Student: What is the most distinctive residue at this site?

Tutor: An arginine in a loop of the target, a bacterial mitomycin resistance protein. Its long side chain and its backbone both offer something to hold. All structures here are computed, and every verdict on binding comes from a predicted interface score, not a measurement.

Student: The target sequence is: MNPAKVDRARLHRLEDLPNIGKACAADLRLIGITTPAQLTGRDPYELYDLLCVATATRQDPCMIDVFVSIVRFMDGGPSQPWWAYTAERKARQAAQRQPSAR

The starting nanobody, numbered sequentially along its chain, is: QVQLVESGGGSVQAGGSLRLSCAASGYTSSIPVMGWFRQAPGKEREGVAALARRSGLAYYADSVKGRFTVSLDNAKNTVYLQMNSLKPEDTALYYCAAFGPDPGPLLNGEFYDYWGQGTQVTVSA

Predicted complex (target, then binder):
Amino acid sequence: MNPAKVDRARLHRLEDLPNIGKACAADLRLIGITTPAQLTGRDPYELYDLLCVATATRQDPCMIDVFVSIVRFMDGGPSQPWWAYTAERKARQAAQRQPSAR
Amino acid sequence: QVQLVESGGGSVQAGGSLRLSCAASGYTSSIPVMGWFRQAPGKEREGVAALARRSGLAYYADSVKGRFTVSLDNAKNTVYLQMNSLKPEDTALYYCAAFGPDPGPLLNGEFYDYWGQGTQVTVSA
């Protein structure tokens, strides 16, 4: 759904979530997410890896940003477009380049 | 630039086990997926397994499921392939590879940008 049209009081289906259309809802069902409530407390990066393994396909990295948008929304955050989270993902990936293992 | 070095190949009788290692160096933290491939003489190279480095989740070719296990040692930047219940059909040159920037199938070598030299595995009947 367009993030501007999302109504927190009317979350019945996955497609009622911000940034979630029919294709992404099918992807969520493939990894065992069938209702919006099941996103509470989940790790969006782990959801992305589950999808990659379930589809035998490395997905577009923007799917991480979509999963961040819906998990944070279900954890009480604002409804936002997925591209609002791209810079955070890239910063997290840059921090992981520092080898803590010596 | 990423460099990959395989080791642990050798000869073993059918039913035996081997553990292959792939030591990665260079800018490896940006590589989200590592893969194992193999090529027998006169055959096309085929995907064996893929590992999502962040989570440790893995995907396997049907021909090796239940026999092979891929794992990661983050401290050593080393990916392992534990091969159990080996069969003569597993005889091949085994390659470690690192996934490129584009999305694509986990077991399709065309999406992998960095490759090791290969290590030979020979399984005798």

How do they meet?

Tutor: That arginine is R58, in the target loop from A56 to D60, which the binder's CDR3 runs along. CDR2 lies against the preceding target helix, around Y45 and D49. In CDR1, binder Y27 hydrogen-bonds to target R97.

Student: The first design mutates the binder with P32→G + R54→Y. What happens?

Tutor: In CDR1, P32 rests on target R58. In CDR2, R54 lies against target Y45 and forms a salt bridge with D49. With both mutations, predicted binding is stronger, and this becomes the parent sequence.

The pose shifts. G32 has no steady contact, but binder V33 now meets target R58. Y54 packs against target Y45, Y48, D49 and I64, and both it and binder S55 gain backbone hydrogen bonds to D49. A more flexible CDR1 or the ring's broader contact could be responsible.

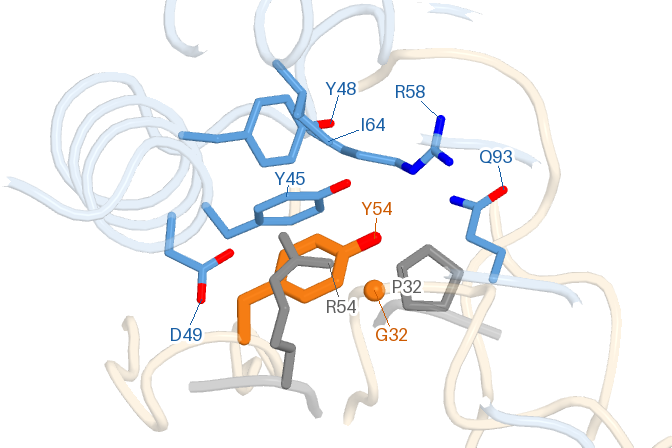
R54→Y and P32→G near target Y45, Y48, D49 and R58, with old side chains gray, new ones orange and target residues blue. Only one of the repeated predictions is pictured each time, with dashes for its possible hydrogen bonds; some don't hold up in repeat predictions, and the text doesn't count them.

Student: What about Y54→R + P103→I?

Tutor: Y54 has the helix contacts just described, and P103, in CDR3, sits against target Q59 and D60. The design is predicted to bind far worse, with no reliable pose. Since the starting binder docks with R54, suspicion falls on losing the proline, whose ring may keep CDR3 in shape.

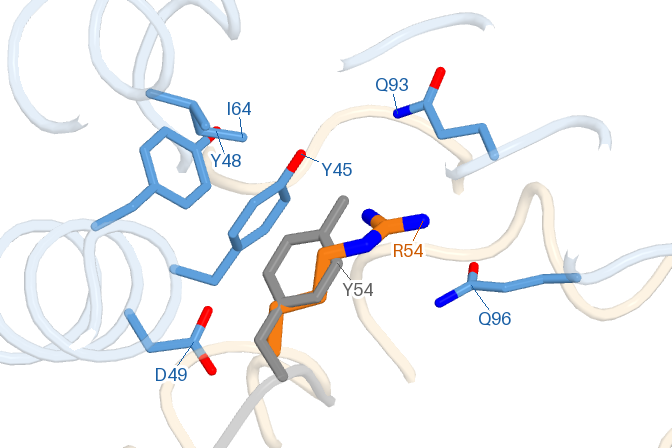
Y54→R placed on the parent's pose, near target Y45, Y48 and D49.

Student: And Y54→E + P103→I?

Tutor: The same contacts are at stake, on the target's helix and at its Q59 and D60. Predicted affinity falls sharply, and no convincing complex forms. Glutamate might repel target D49, but P103→I now accompanies a large loss with either charge at binder position 54, making it the common suspect.

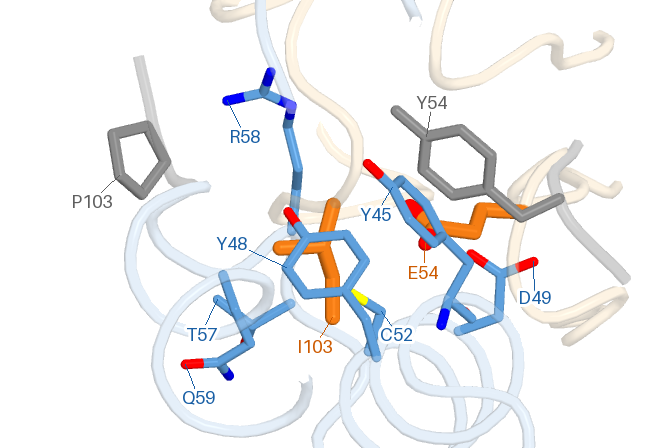
Y54→E and P103→I on the parent's pose, with target Y45, D49, R58 and Q59.

Student: How does G56→R + L106→V fare?

Tutor: Binder G56, in CDR2, only grazes target D49. L106, in CDR3, lies across target A56, T57 and R58, with a backbone-to-backbone hydrogen bond to A56. This is expected to be a much weaker binder, and its placement is uncertain. Valine may be too short to cover that stretch, or arginine may disturb the CDR2 turn.

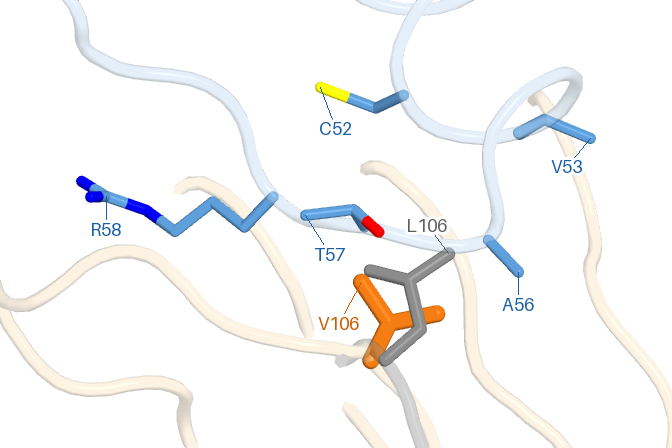
L106→V modelled in the parent's pose beside target A56, T57 and R58.

Student: What do P103→W + G104→Y do?

Tutor: P103 touches target Q59 and D60, while its CDR3 neighbour G104 hydrogen-bonds to target R58, main chain to main chain. The design is far inferior by the score and lacks a dependable pose. Proline and glycine often shape tight turns, and two large rings may prevent the bend that lines up those backbones.

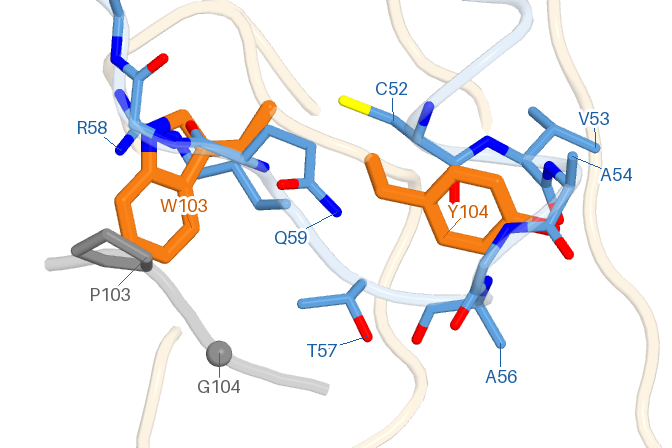
P103→W and G104→Y set on the parent's pose along target A56 to D60.

Student: Suppose the mutations are G100→D + G104→Q?

Tutor: Both glycines are in CDR3, where G100 brushes target R58 and G104 bonds to its backbone. Predicted binding is much weaker, with no settled arrangement. An aspartate near an arginine sounds attractive, but a salt bridge needs the right geometry, and either glycine may allow backbone angles that other residues resist.

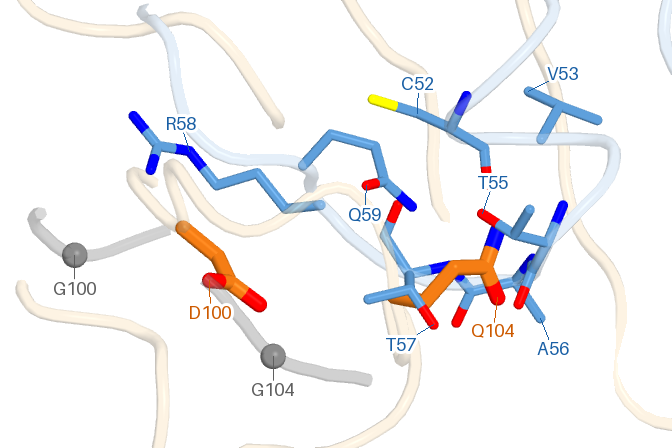
G100→D and G104→Q on the parent's pose, near target T57, R58 and Q59.

Student: How about L57→I + P101→M?

Tutor: Binder L57, in CDR2, leans on target D49 and L50. P101, in CDR3, makes a backbone hydrogen bond to target R58. Here predicted affinity falls a long way, and the binder finds no clear position. Methionine may loosen the loop that presents that bond, although isoleucine's earlier branching could also fit the helix poorly.

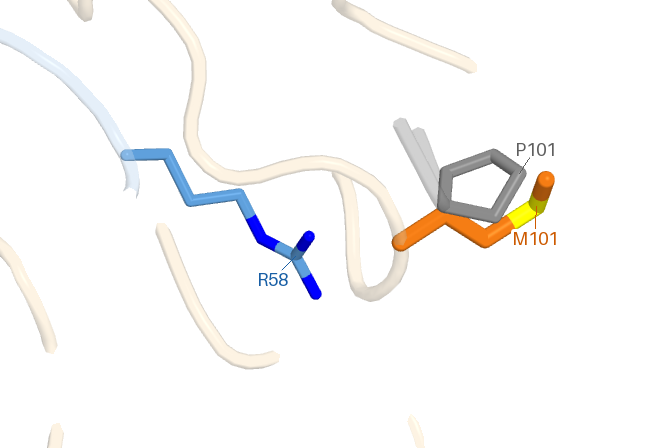
P101→M overlaid on the parent's pose next to target R58.

Student: What comes of G104→S + L106→F?

Tutor: These residues make the backbone pairings with target R58 and A56, respectively. The design is predicted to bind much worse, and no trustworthy pose emerges. Such bonds do not use side chains, but side chains affect how closely two backbones can approach. Even serine might intrude, or the phenyl ring might be too wide.

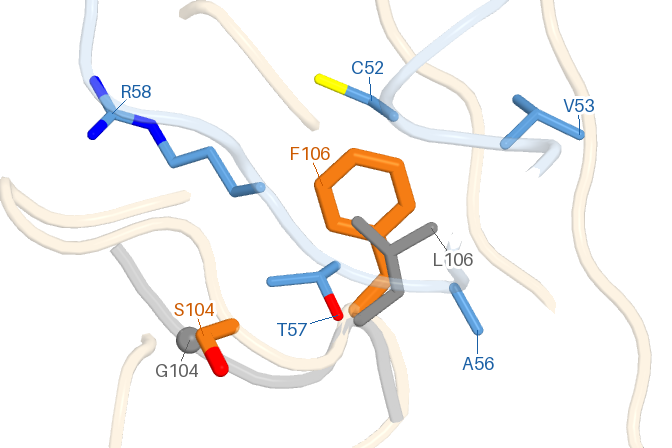
G104→S and L106→F drawn in the parent's pose with target A56, T57 and R58.

Student: And A52→L + S55→T?

Tutor: Both CDR2 residues touch target D49, and S55 also hydrogen-bonds to it, including through the backbone. The design is superior by the score and takes over as the parent sequence.

L52 reaches beyond target D49 to C52 and V53. T55 keeps the hydrogen bonds and adds contact with target E46. Binder L57 also picks up target V53, and binder Y27 meets target Q98. Probably the extra carbon covers more of the helix while the hydroxyl still serves D49, though the two contributions cannot be separated.

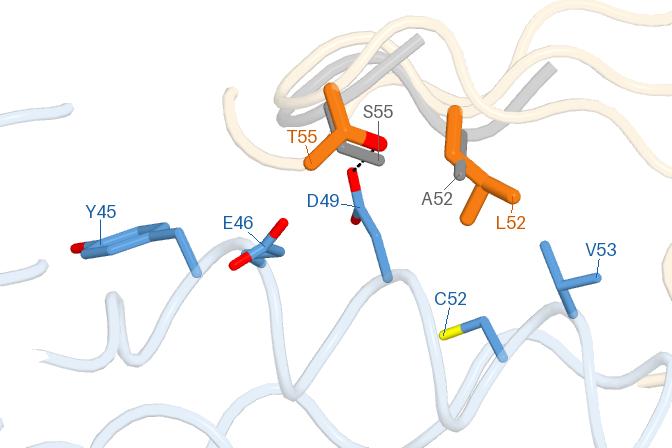
A52→L and S55→T against target E46, D49, C52 and V53.

Student: What happens with L57→R + L106→Y?

Tutor: Binder L57 now covers target D49, L50 and V53, and L106 spans target A56 to R58. Predicted binding is far weaker, without a credible pose. Arginine could pair with D49, but it would put charge by two hydrophobic side chains. Tyrosine may also crowd the target loop.

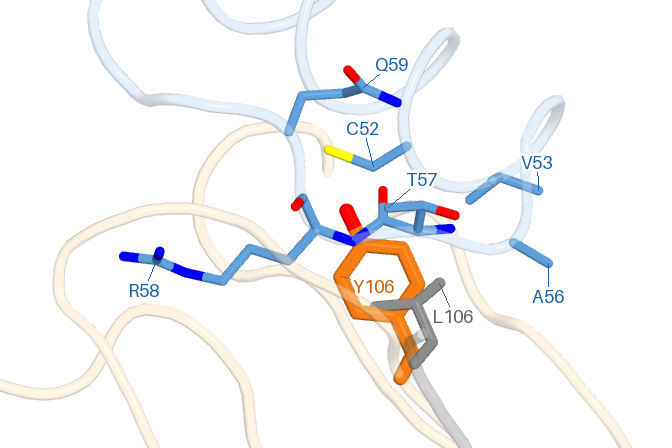
L106→Y placed in the parent's pose near target V53, A56, T57 and R58.

Student: What about S30→R + G104→T?

Tutor: S30, in CDR1, scarcely reaches target Q93, and G104 pairs with the backbone of target R58. The result is expected to be a far weaker binder, with its docking unresolved. Every replacement of G104 so far accompanies a large loss, which suggests a need for glycine, although the new arginine is not cleared.

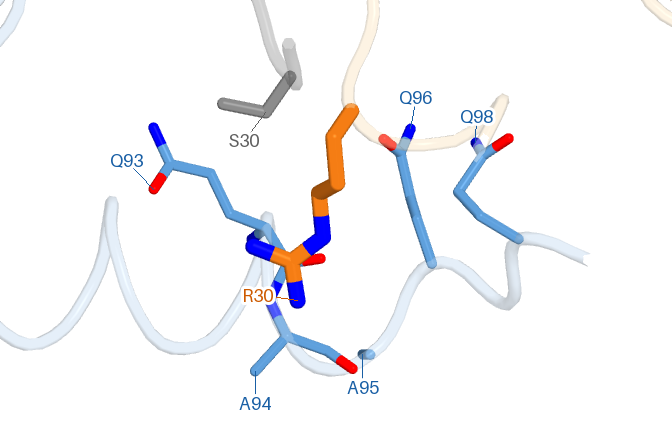
S30→R on the parent's pose, facing target Q93, Q96 and Q98.

Student: How does V33→I + Y54→R turn out?

Tutor: V33, in CDR1, rests against target R58. In this parent, Y54 packs only against target Y45. Predicted affinity rises, so both mutations enter the parent sequence.

I33 stays on target R58, perhaps fitting its long side chain more snugly. R54 keeps Y45 and restores the salt bridge to D49. Binder Y59 gains target V53, while binder L57 loses it. Binder Y27 also leaves target Q98, and T55 loses its backbone bond to D49. The salt bridge may outweigh those losses, but neither mutation is isolated.

Student: Why does Y54→R fare so differently from before?

Tutor: Earlier it comes with P103→I, which now looks even more suspect. The surrounding residues have changed too, however.

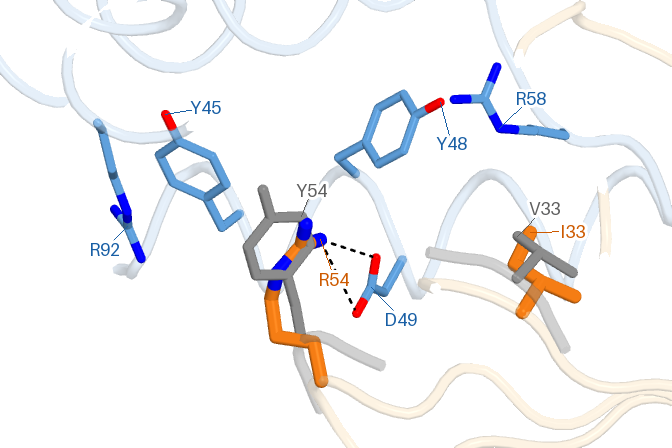
V33→I and Y54→R with target Y45, D49 and R58.

Student: And A58→D + P105→L?

Tutor: Binder A58, in CDR2, lightly touches target V53, and P105, in CDR3, skims target A56 and T57. By the score the design is greatly inferior, and its pose cannot be trusted. Such faint contacts do not explain that. The proline may matter for loop shape, or aspartate may be unwelcome beside a valine.

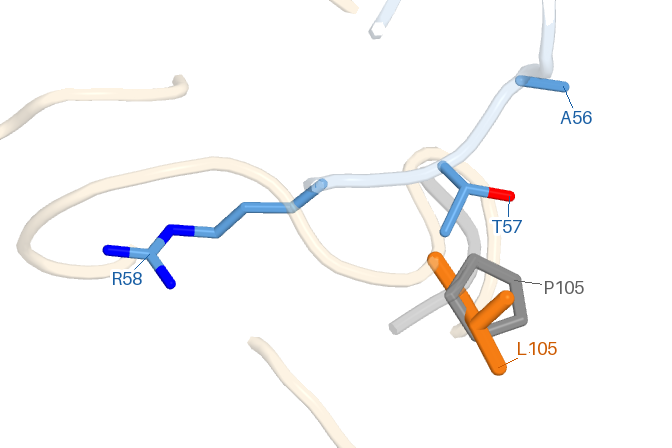
P105→L modelled on the parent's pose by target A56, T57 and R58.

Student: What do G100→T + P103→L give?

Tutor: G100 is just within reach of target R58, and P103 lies on target Q59 and D60. This design is predicted to bind far worse, with no firm placement. Like isoleucine and tryptophan, leucine is hydrophobic but lacks proline's backbone constraint, which may be what counts. Threonine could also strain the loop.

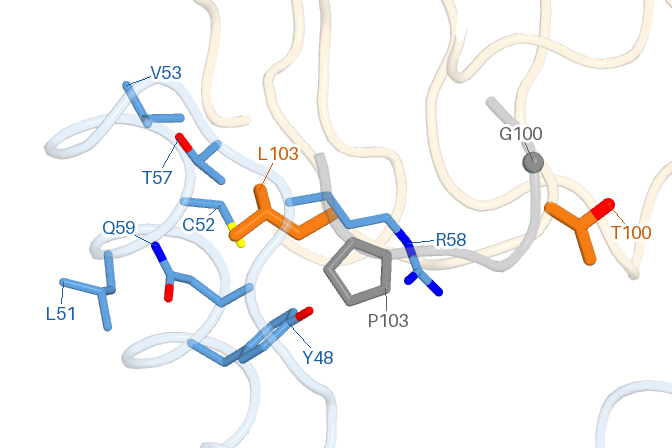
G100→T and P103→L in the parent's pose, near target T57, R58 and Q59.

Student: How about Y59→I + L106→H?

Tutor: Binder Y59, in CDR2, contacts target V53 and A56, and L106 covers target A56, T57 and R58. Predicted affinity falls steeply, leaving no reliable complex. Both mutations may uncover the area around A56, since isoleucine has less reach than tyrosine and histidine is flatter and more polar than leucine.

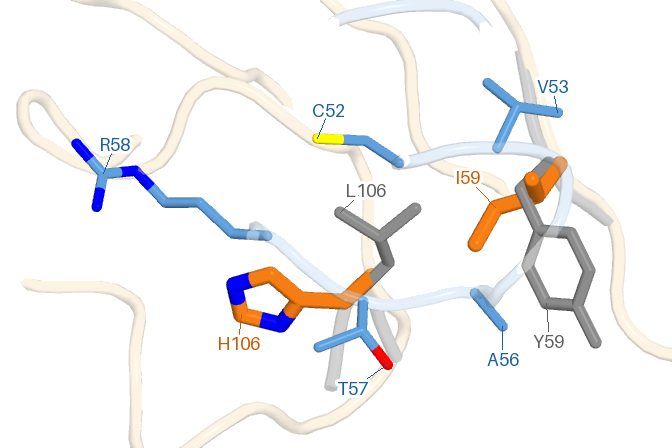
Y59→I and L106→H laid on the parent's pose with target V53, A56 and T57.

Student: And L52→F + L106→R?

Tutor: Binder L52 sits on target D49 and V53, and L106 still lines the target loop. Predicted binding is much weaker, and the pose is undetermined. Phenylalanine may overfill its space, and arginine would bring a like charge near target R58. With smaller, aromatic and charged replacements all accompanying losses, L106 seems to offer a particular fit.

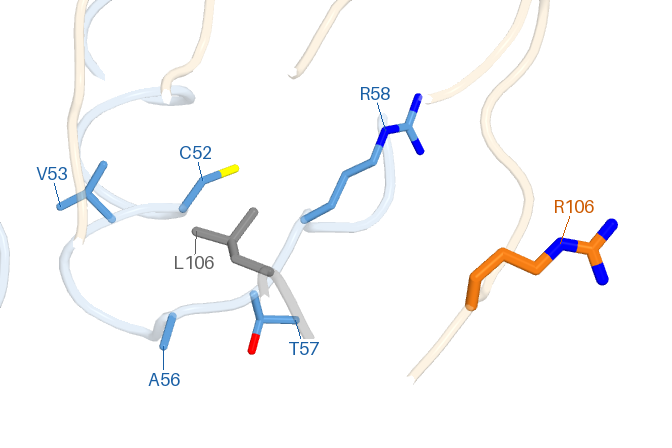
L106→R placed on the parent's pose beside target A56, T57 and R58.

Student: Which design comes out best overall?

Tutor: The one carrying P32→G + V33→I + A52→L + S55→T, with R54 as at the start. It is predicted to bind far better than the starting nanobody, though its modelled interface is only moderately confident.

Its sequence is: QVQLVESGGGSVQAGGSLRLSCAASGYTSSIGIMGWFRQAPGKEREGVAALLRRTGLAYYADSVKGRFTVSLDNAKNTVYLQMNSLKPEDTALYYCAAFGPDPGPLLNGEFYDYWGQGTQVTVSA

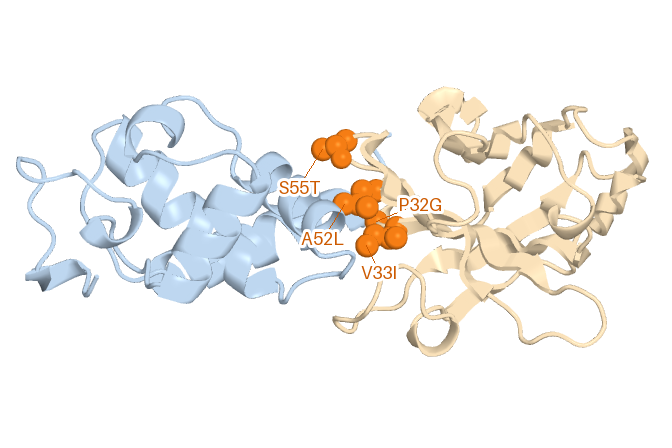
The final complex, with the target pale blue, the binder pale orange and side chains that differ from the start as orange spheres.

Student: So what does this target want from a binder?

Tutor: On the target helix, the predictions favor a hydroxyl and a positive charge for D49, supplied by binder T55 and R54, with R54 also lying against Y45. Tyrosine works at binder position 54 too. Hydrophobic cover for target L50, V53 and A56 comes from binder L57, L52 and Y59.

At the target loop, they favor nonpolar packing on R58 from binder I33 and F99, beside a flexible G32, and backbone hydrogen bonds from binder P101, G104 and L106. They argue against replacing CDR3's glycines, prolines or L106. Every design that does so is predicted to bind far worse, although the paired mutations leave individual blame uncertain. The predicted gains come from keeping that loop intact and refining CDR1 and CDR2 around it.